Student: The target is a DUF5615 domain-containing protein from Cystobacterineae, possibly just one domain of it: MKLLVDENLSPRLAVRLHARGLEAAHIVHLGKAGLTDPELWRLAFGRSEVVVTTNVGDFIVLARDCELHAGIIAFRVAGLSAEEQWMHLEPVVDHVLQRQLDLTNKLVEVWAVGEFSVSDLPAP

The starting design is a 64-residue minibinder: MKKYTEEEKEELLKKLYYEYVDEEEAAEERLRKESGGEELRRKQREIRKKYEKKKKKLRKKLSQ

Backbone model:
């Protein structure tokens, strides 16, 4: 699983993901700060990366027009510190790794620490 | 000879990124108590611009 972390989330998340043995990049690390959501989506598509974002609405729309994508992990709670962001993301990562889950065409929505849902996007 | 392997280039760029991450986190811890966070956002932009300048300089050095 490869992840692309949106610029509005802490750059520490990429470090934490690397410590878990995952390939991850933060958008600032790539020198791509200021991308629009369609541009970020296209970048993630070309790199087969799961988009990690706080603003899922635009990506849901983009994913509906897409036959195949690597997945989205969306925070549905705002105002998180870097540590809180990791506390919310880590259970998702643990679940994916434990289950060997493929996030292809999946939306993961994170509501609270340990409270997340996985659904198809787009729905068949 | 001053040639860098791809592995050495990646390690140097990774080190620079970790310095940015540490500086960003220190700023957040110092300034996070502000509701709205305008001072924090301004500091974060400053830290990011510094990192981007250092990265550009490093990439130029590594491309020799």
């Amino acid at each position: 699983m490869k992840l692309l972390v949106d610029e509005n989330l802490s750059p520490r998340l990429a470090v934490r993901l690397h410590a878990r043995g995952l390939e991850a990049a933060h958008i600032v690390h790539l020198g791509k700060a200021g991308l629009t959501d369609p541009e970020l989506w296209r970048l993630a598509f070309g790199r087969s990366e799961v988009v990690v974002t706080t603003n899922v609405g635009d990506f849901i729309v983009l994913a509906r027009d897409c036959e195949l994508h690597a997945g989205i992990i969306a925070f549905r709670v705002a105002g998180l510190s870097a540590e809180e962001q990791w506390m919310h993301l880590e259970p998702v990562v643990d679940h994916v790794l434990q289950r060997q889950l493929d996030l292809t065409n999946k939306l993961v929505e994170v509501w609270a620490v340990g409270e997340f849902s996985v659904s198809d996007l787009p729905a068949p | 000879m001053k040639k860098y392997t791809e592995e050495e280039k990646e390690e140097l760029l990774k080190k620079l990124y970790y310095e940015y991450v540490d500086e960003e986190e220190a700023a957040e811890e110092r300034l996070r108590k502000e509701s709205g966070g305008e001072e924090l956002r301004r500091k974060q932009r400053e830290i990011r611009k510094k990192y981007e300048k250092k990265k550009k300089k490093l990439r130029k050095k590594l491309s020799q």

Where do they meet?

Tutor: The binder's first helix lies across target P11, R12 and V15 and reaches S81 and A82. Its second helix faces target E7 and A33, and both helices touch target V28 and H29. The structures and binding effects are all predictions, so experiments might show something different.

Student: The first step is E52S, in the binder's second helix. What happens?

Tutor: E52S scores level with the start, which stays the best design so far. The glutamate only grazes target A33, and serine finds no lasting partner. Binder E28 loses target S81 and A82, and binder R48 loses target A33, at no evident cost.

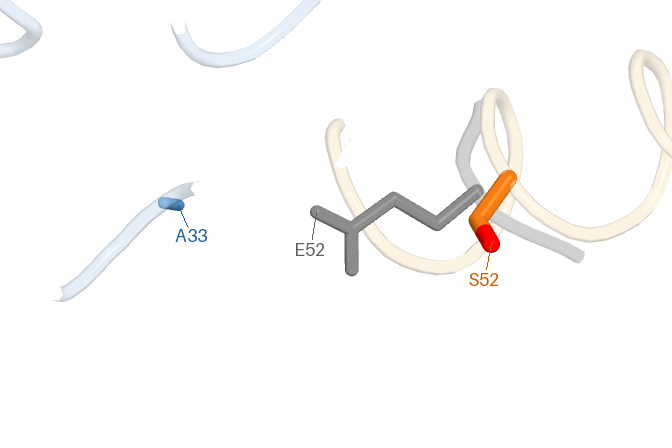
E52S near target A33, with the old side chain gray, the new one orange and target residues blue. Dashes in these pictures mark polar contacts in a single prediction; some don't hold up in repeat predictions, and the text doesn't count them.

Student: What about E24S, in the first helix?

Tutor: E24S ranks better and is carried forward. Glutamate rests against target P11, whereas serine hardly reaches it. The contacts don't explain the gain, though a small neutral group may be easier than a charge to accommodate beside the nonpolar proline ring.

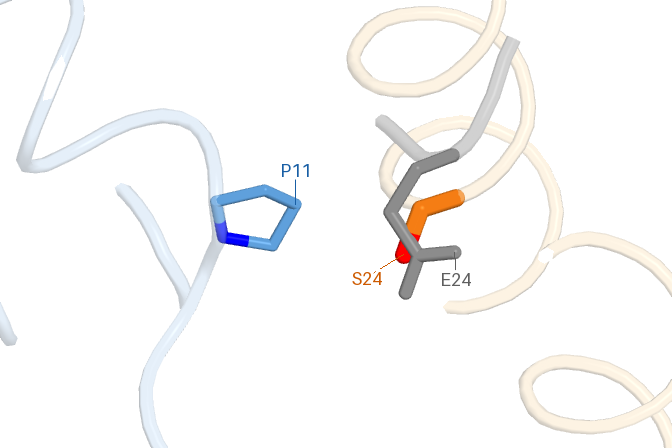
E24S beside target P11.

Student: And K55H, in the second helix?

Tutor: K55H is predicted to bind more tightly, so it joins E24S. Lysine hydrogen-bonds to the backbone of target H29. Histidine keeps that bond and adds packing against target V28 and H29, which plausibly explains the benefit. Among other shifts, binder Y17 gains target H26, while binder D22 loses its salt bridge to target R12.

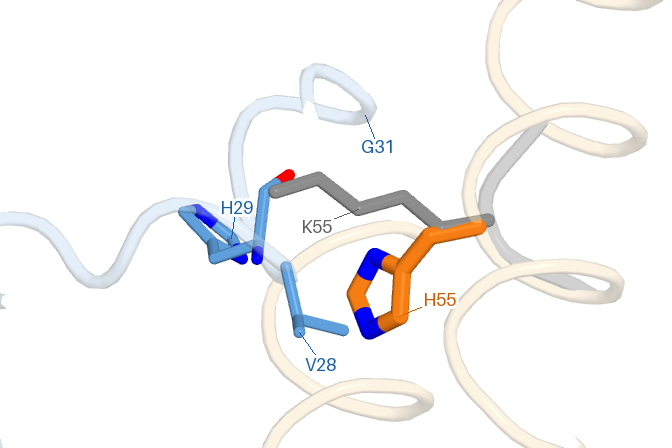
K55H with target V28, H29 and G31, the old binder laid onto the new pose.

Student: What does Y17R do?

Tutor: Y17R scores far below the best design so far. This first-helix tyrosine hydrogen-bonds to the backbone of target P11 and lies against P11, H26 and H29. With arginine, the binder cannot be placed reliably, suggesting that a flexible, charged chain is a poor substitute for the ring.

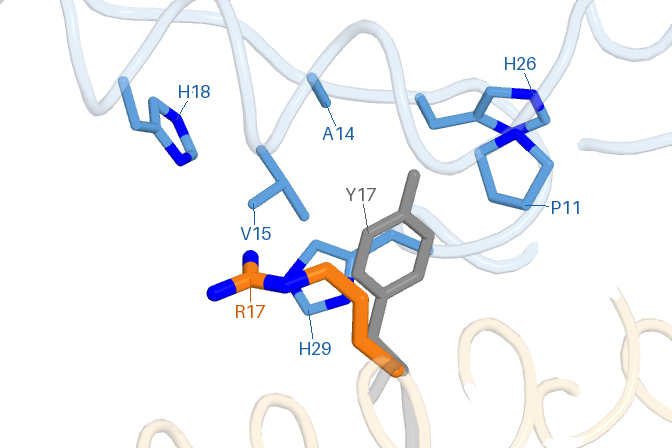
Y17R laid onto the earlier pose, with target residues including P11, H26 and H29.

Student: Suppose binder position 55 takes another ring, with H55Y?

Tutor: H55Y ranks far worse, so histidine stays. Tyrosine still touches target V28 and H29, but hydrogen-bonds to the H29 side chain instead of its backbone. Binder E28 also loses its bond to target S81 and its packing on A82. The longer, hydroxyl-tipped side chain may shift how the binder sits.

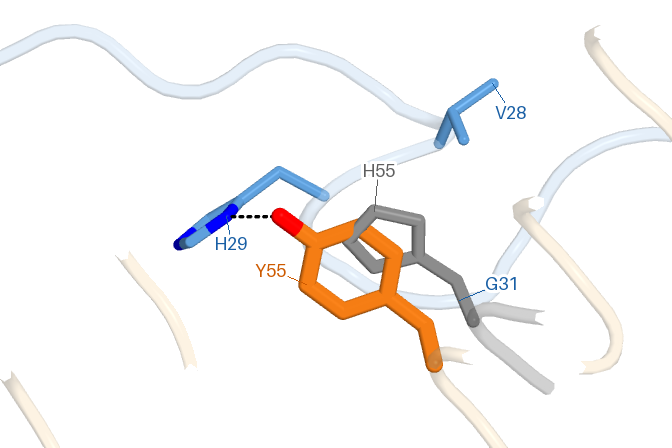
H55Y beside target V28, H29 and G31.

Student: How does Y20Q fare in the first helix?

Tutor: Y20Q comes out far behind in the prediction and is dropped. Tyrosine covers target P11 and V28, while the glutamine variant has no dependable placement. A polar amide is probably a poor cover for those two nonpolar side chains.

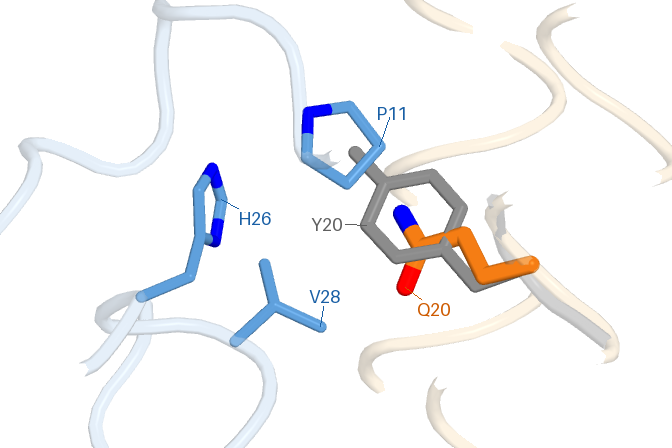
Y20Q laid onto the earlier pose, with target P11, H26 and V28.

Student: And a nonpolar swap there, Y20L?

Tutor: Y20L also ranks far worse, and tyrosine remains. The binder's position is again uncertain, so there are no new contacts to interpret. Hydrophobic character alone seems insufficient to replace the broad ring over target P11 and V28.

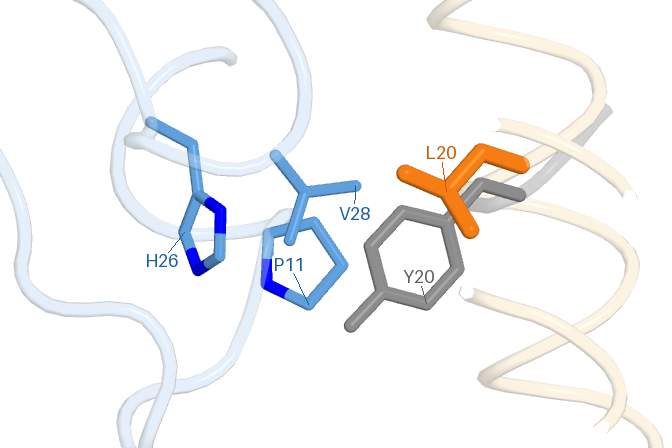
Y20L beside target P11, H26 and V28.

Student: What happens with S24V?

Tutor: S24V is predicted to be very harmful and is set aside. In the best design so far, serine nestles against target P11; valine leaves no trustworthy model of the complex. Its branched side chain may fit awkwardly there.

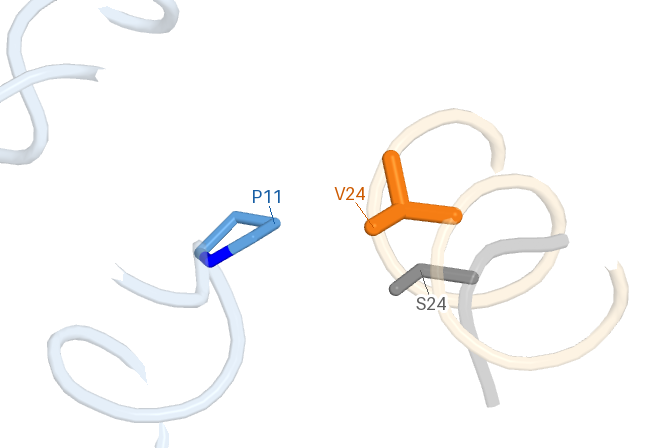
S24V next to target P11.

Student: What does E52S do with E24S/K55H in place?

Tutor: This time E52S comes out far ahead in the prediction and is kept. Here the glutamate touches target V28 and A33 but sits near the like charge of target E7. Serine removes that pairing, packs against target G31 and A33, and hydrogen-bonds to the backbone of G31, K32 and A33. Binder R48 regains its salt bridge to target E7, although binder H55 loses its backbone bond to target H29.

Less repulsion and a closer fit to the loop probably both contribute. The same swap makes no difference in the starting design, so its value appears to depend on the surrounding residues.

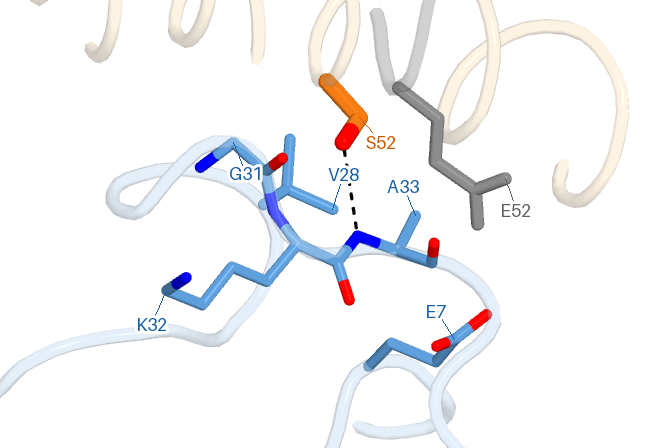
E52S with target E7, V28, G31, K32 and A33.

Student: What about a positive charge there, S52K?

Tutor: S52K scores far below serine, which stays. Lysine keeps the backbone bond and packing at target A33 but loses G31 and K32. This loop seems to favor a short hydroxyl side chain over a long one of either charge.

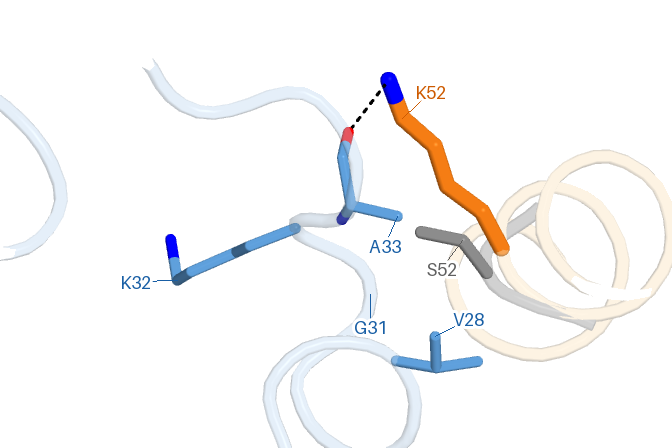
S52K beside target V28, G31, K32 and A33.

Student: And S24V, now that the binder has S52?

Tutor: S24V is predicted to bind more weakly, so serine is retained. Valine does sit against target P11, as serine does, but binder V21 loses target R12, and binder E28 loses target S81 and A82. The branching may nudge the first helix away from those partners.

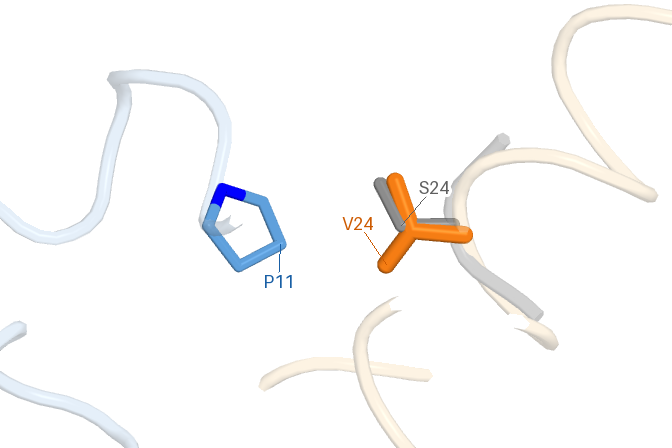
S24V and target P11.

Student: How does E25D compare?

Tutor: E25D is predicted to be harmless, but brings no gain and is not kept. Either acid forms a salt bridge from the first helix to target R12, and binder D22 adds another in the variant. Side-chain length appears to matter little between these two.

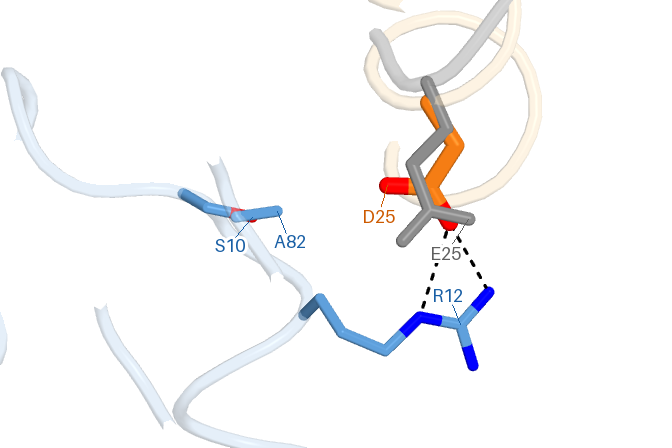
E25D with target S10, R12 and A82.

Student: What does H55F do?

Tutor: H55F ranks about the same, leaving histidine in place. Phenylalanine keeps the packing on target V28 and H29 but lacks the bond histidine now makes to the V28 backbone. Binder R59 gains packing on target H29. Ring packing may be enough here. Tyrosine's poor showing could reflect its hydroxyl, but that step uses a design without S52, so the comparison is imperfect.

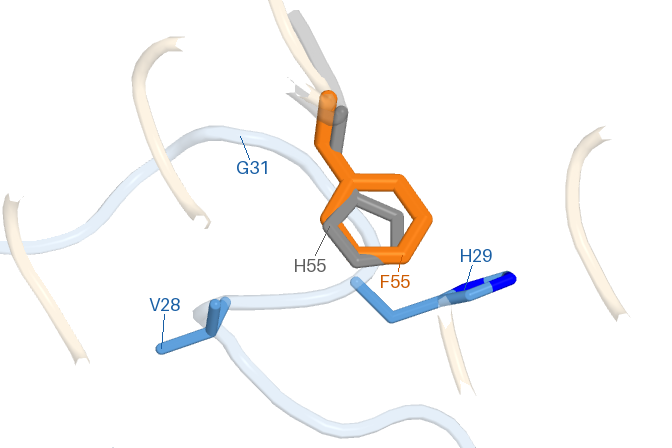
H55F beside target V28, H29 and G31.

Student: And Y20L on the best design so far?

Tutor: Y20L comes out behind in the prediction and is not adopted. Tyrosine now spans target P11, H26 and V28, while leucine reaches only P11 and V28. Binder H55 also loses its packing on target V28. The smaller side chain seems to cover too little of this patch.

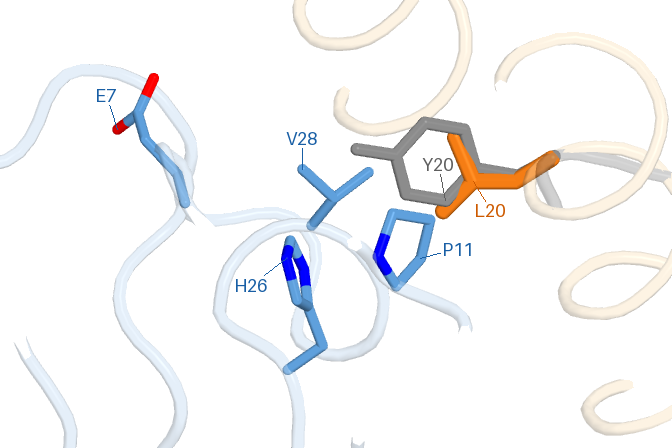
Y20L with target E7, P11, H26 and V28.

Student: What about R48D, in the second helix?

Tutor: R48D is predicted to bind far more weakly, so arginine stays. It forms a salt bridge with target E7, hydrogen-bonds to N8 and leans on V28. Aspartate yields no reliable arrangement, probably because it lacks the reach and brings a negative charge toward E7.

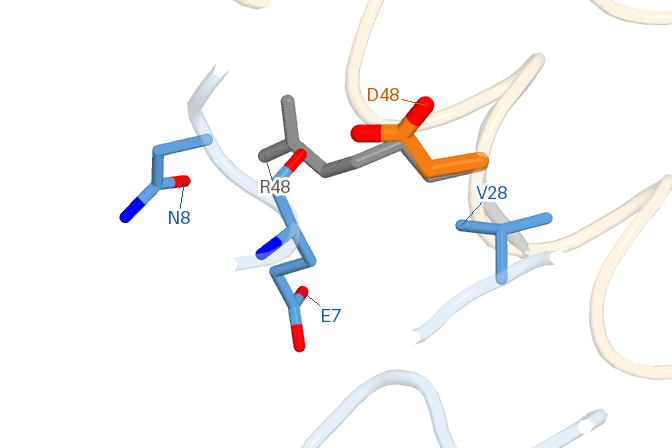
R48D laid onto the earlier pose, with target E7, N8 and V28.

Student: And K56Y, farther along that helix?

Tutor: K56Y scores about level and is not carried forward. Both side chains merely brush target G31, so the ring apparently finds little to engage.

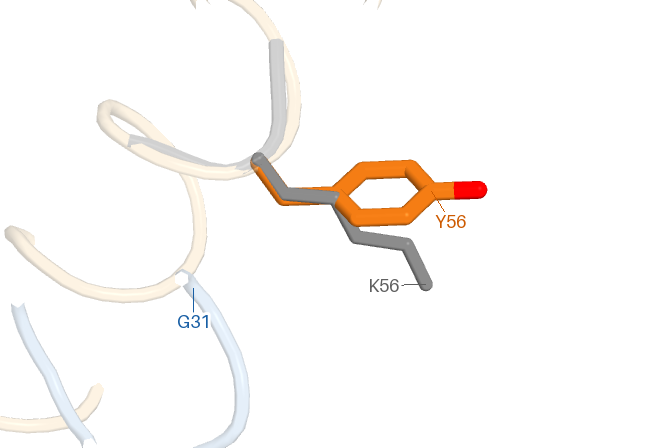
K56Y near target G31.

Student: What does R32Q change in the first helix?

Tutor: R32Q leaves the ranking essentially unchanged, and arginine is retained. Neither residue holds a persistent contact with the target in this design, which fits the neutral result.

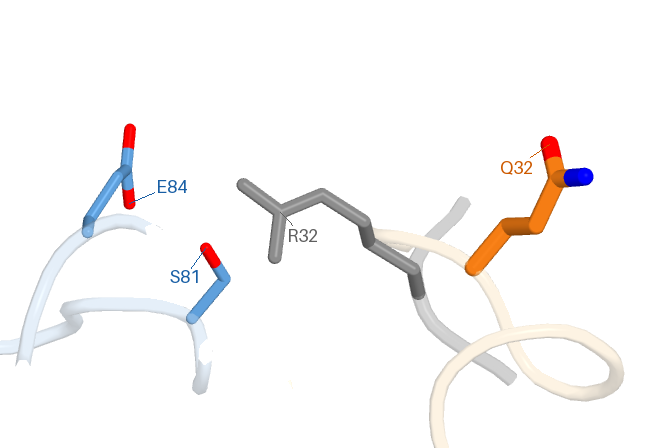
R32Q with target S81 and E84.

Student: Which design is best overall?

Tutor: The one carrying E24S/E52S/K55H, which ranks far better than the start and has a confidently predicted interface: MKKYTEEEKEELLKKLYYEYVDESEAAEERLRKESGGEELRRKQREIRKKYSKKHKKLRKKLSQ

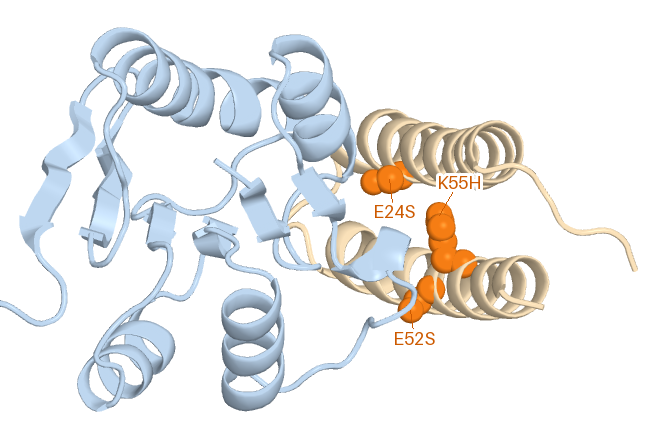
The whole final complex, with the target pale blue, the binder pale orange and the side chains of E24S/E52S/K55H as orange spheres.

Student: So what does this target want from a binder?

Tutor: The predictions favor tyrosines at binder positions 17 and 20, covering target P11, H26, V28 and H29 between them, and arginine at 48 to engage target E7 and N8. They favor serine at 24 beside target P11 and, with the other two swaps present, serine at 52 against the backbone of target G31 to A33. Binder position 55 suits histidine against target V28 and H29, with phenylalanine about equal in the final design. Either acid serves at 25 opposite target R12, while the swaps at binder 32 and 56 matter little.

They argue against replacing either of those tyrosines, and against valine or glutamate at 24, aspartate at 48, long charged side chains at 52, and lysine or tyrosine at 55. Each preference is best judged in context, since the same swap can rank differently once other positions change.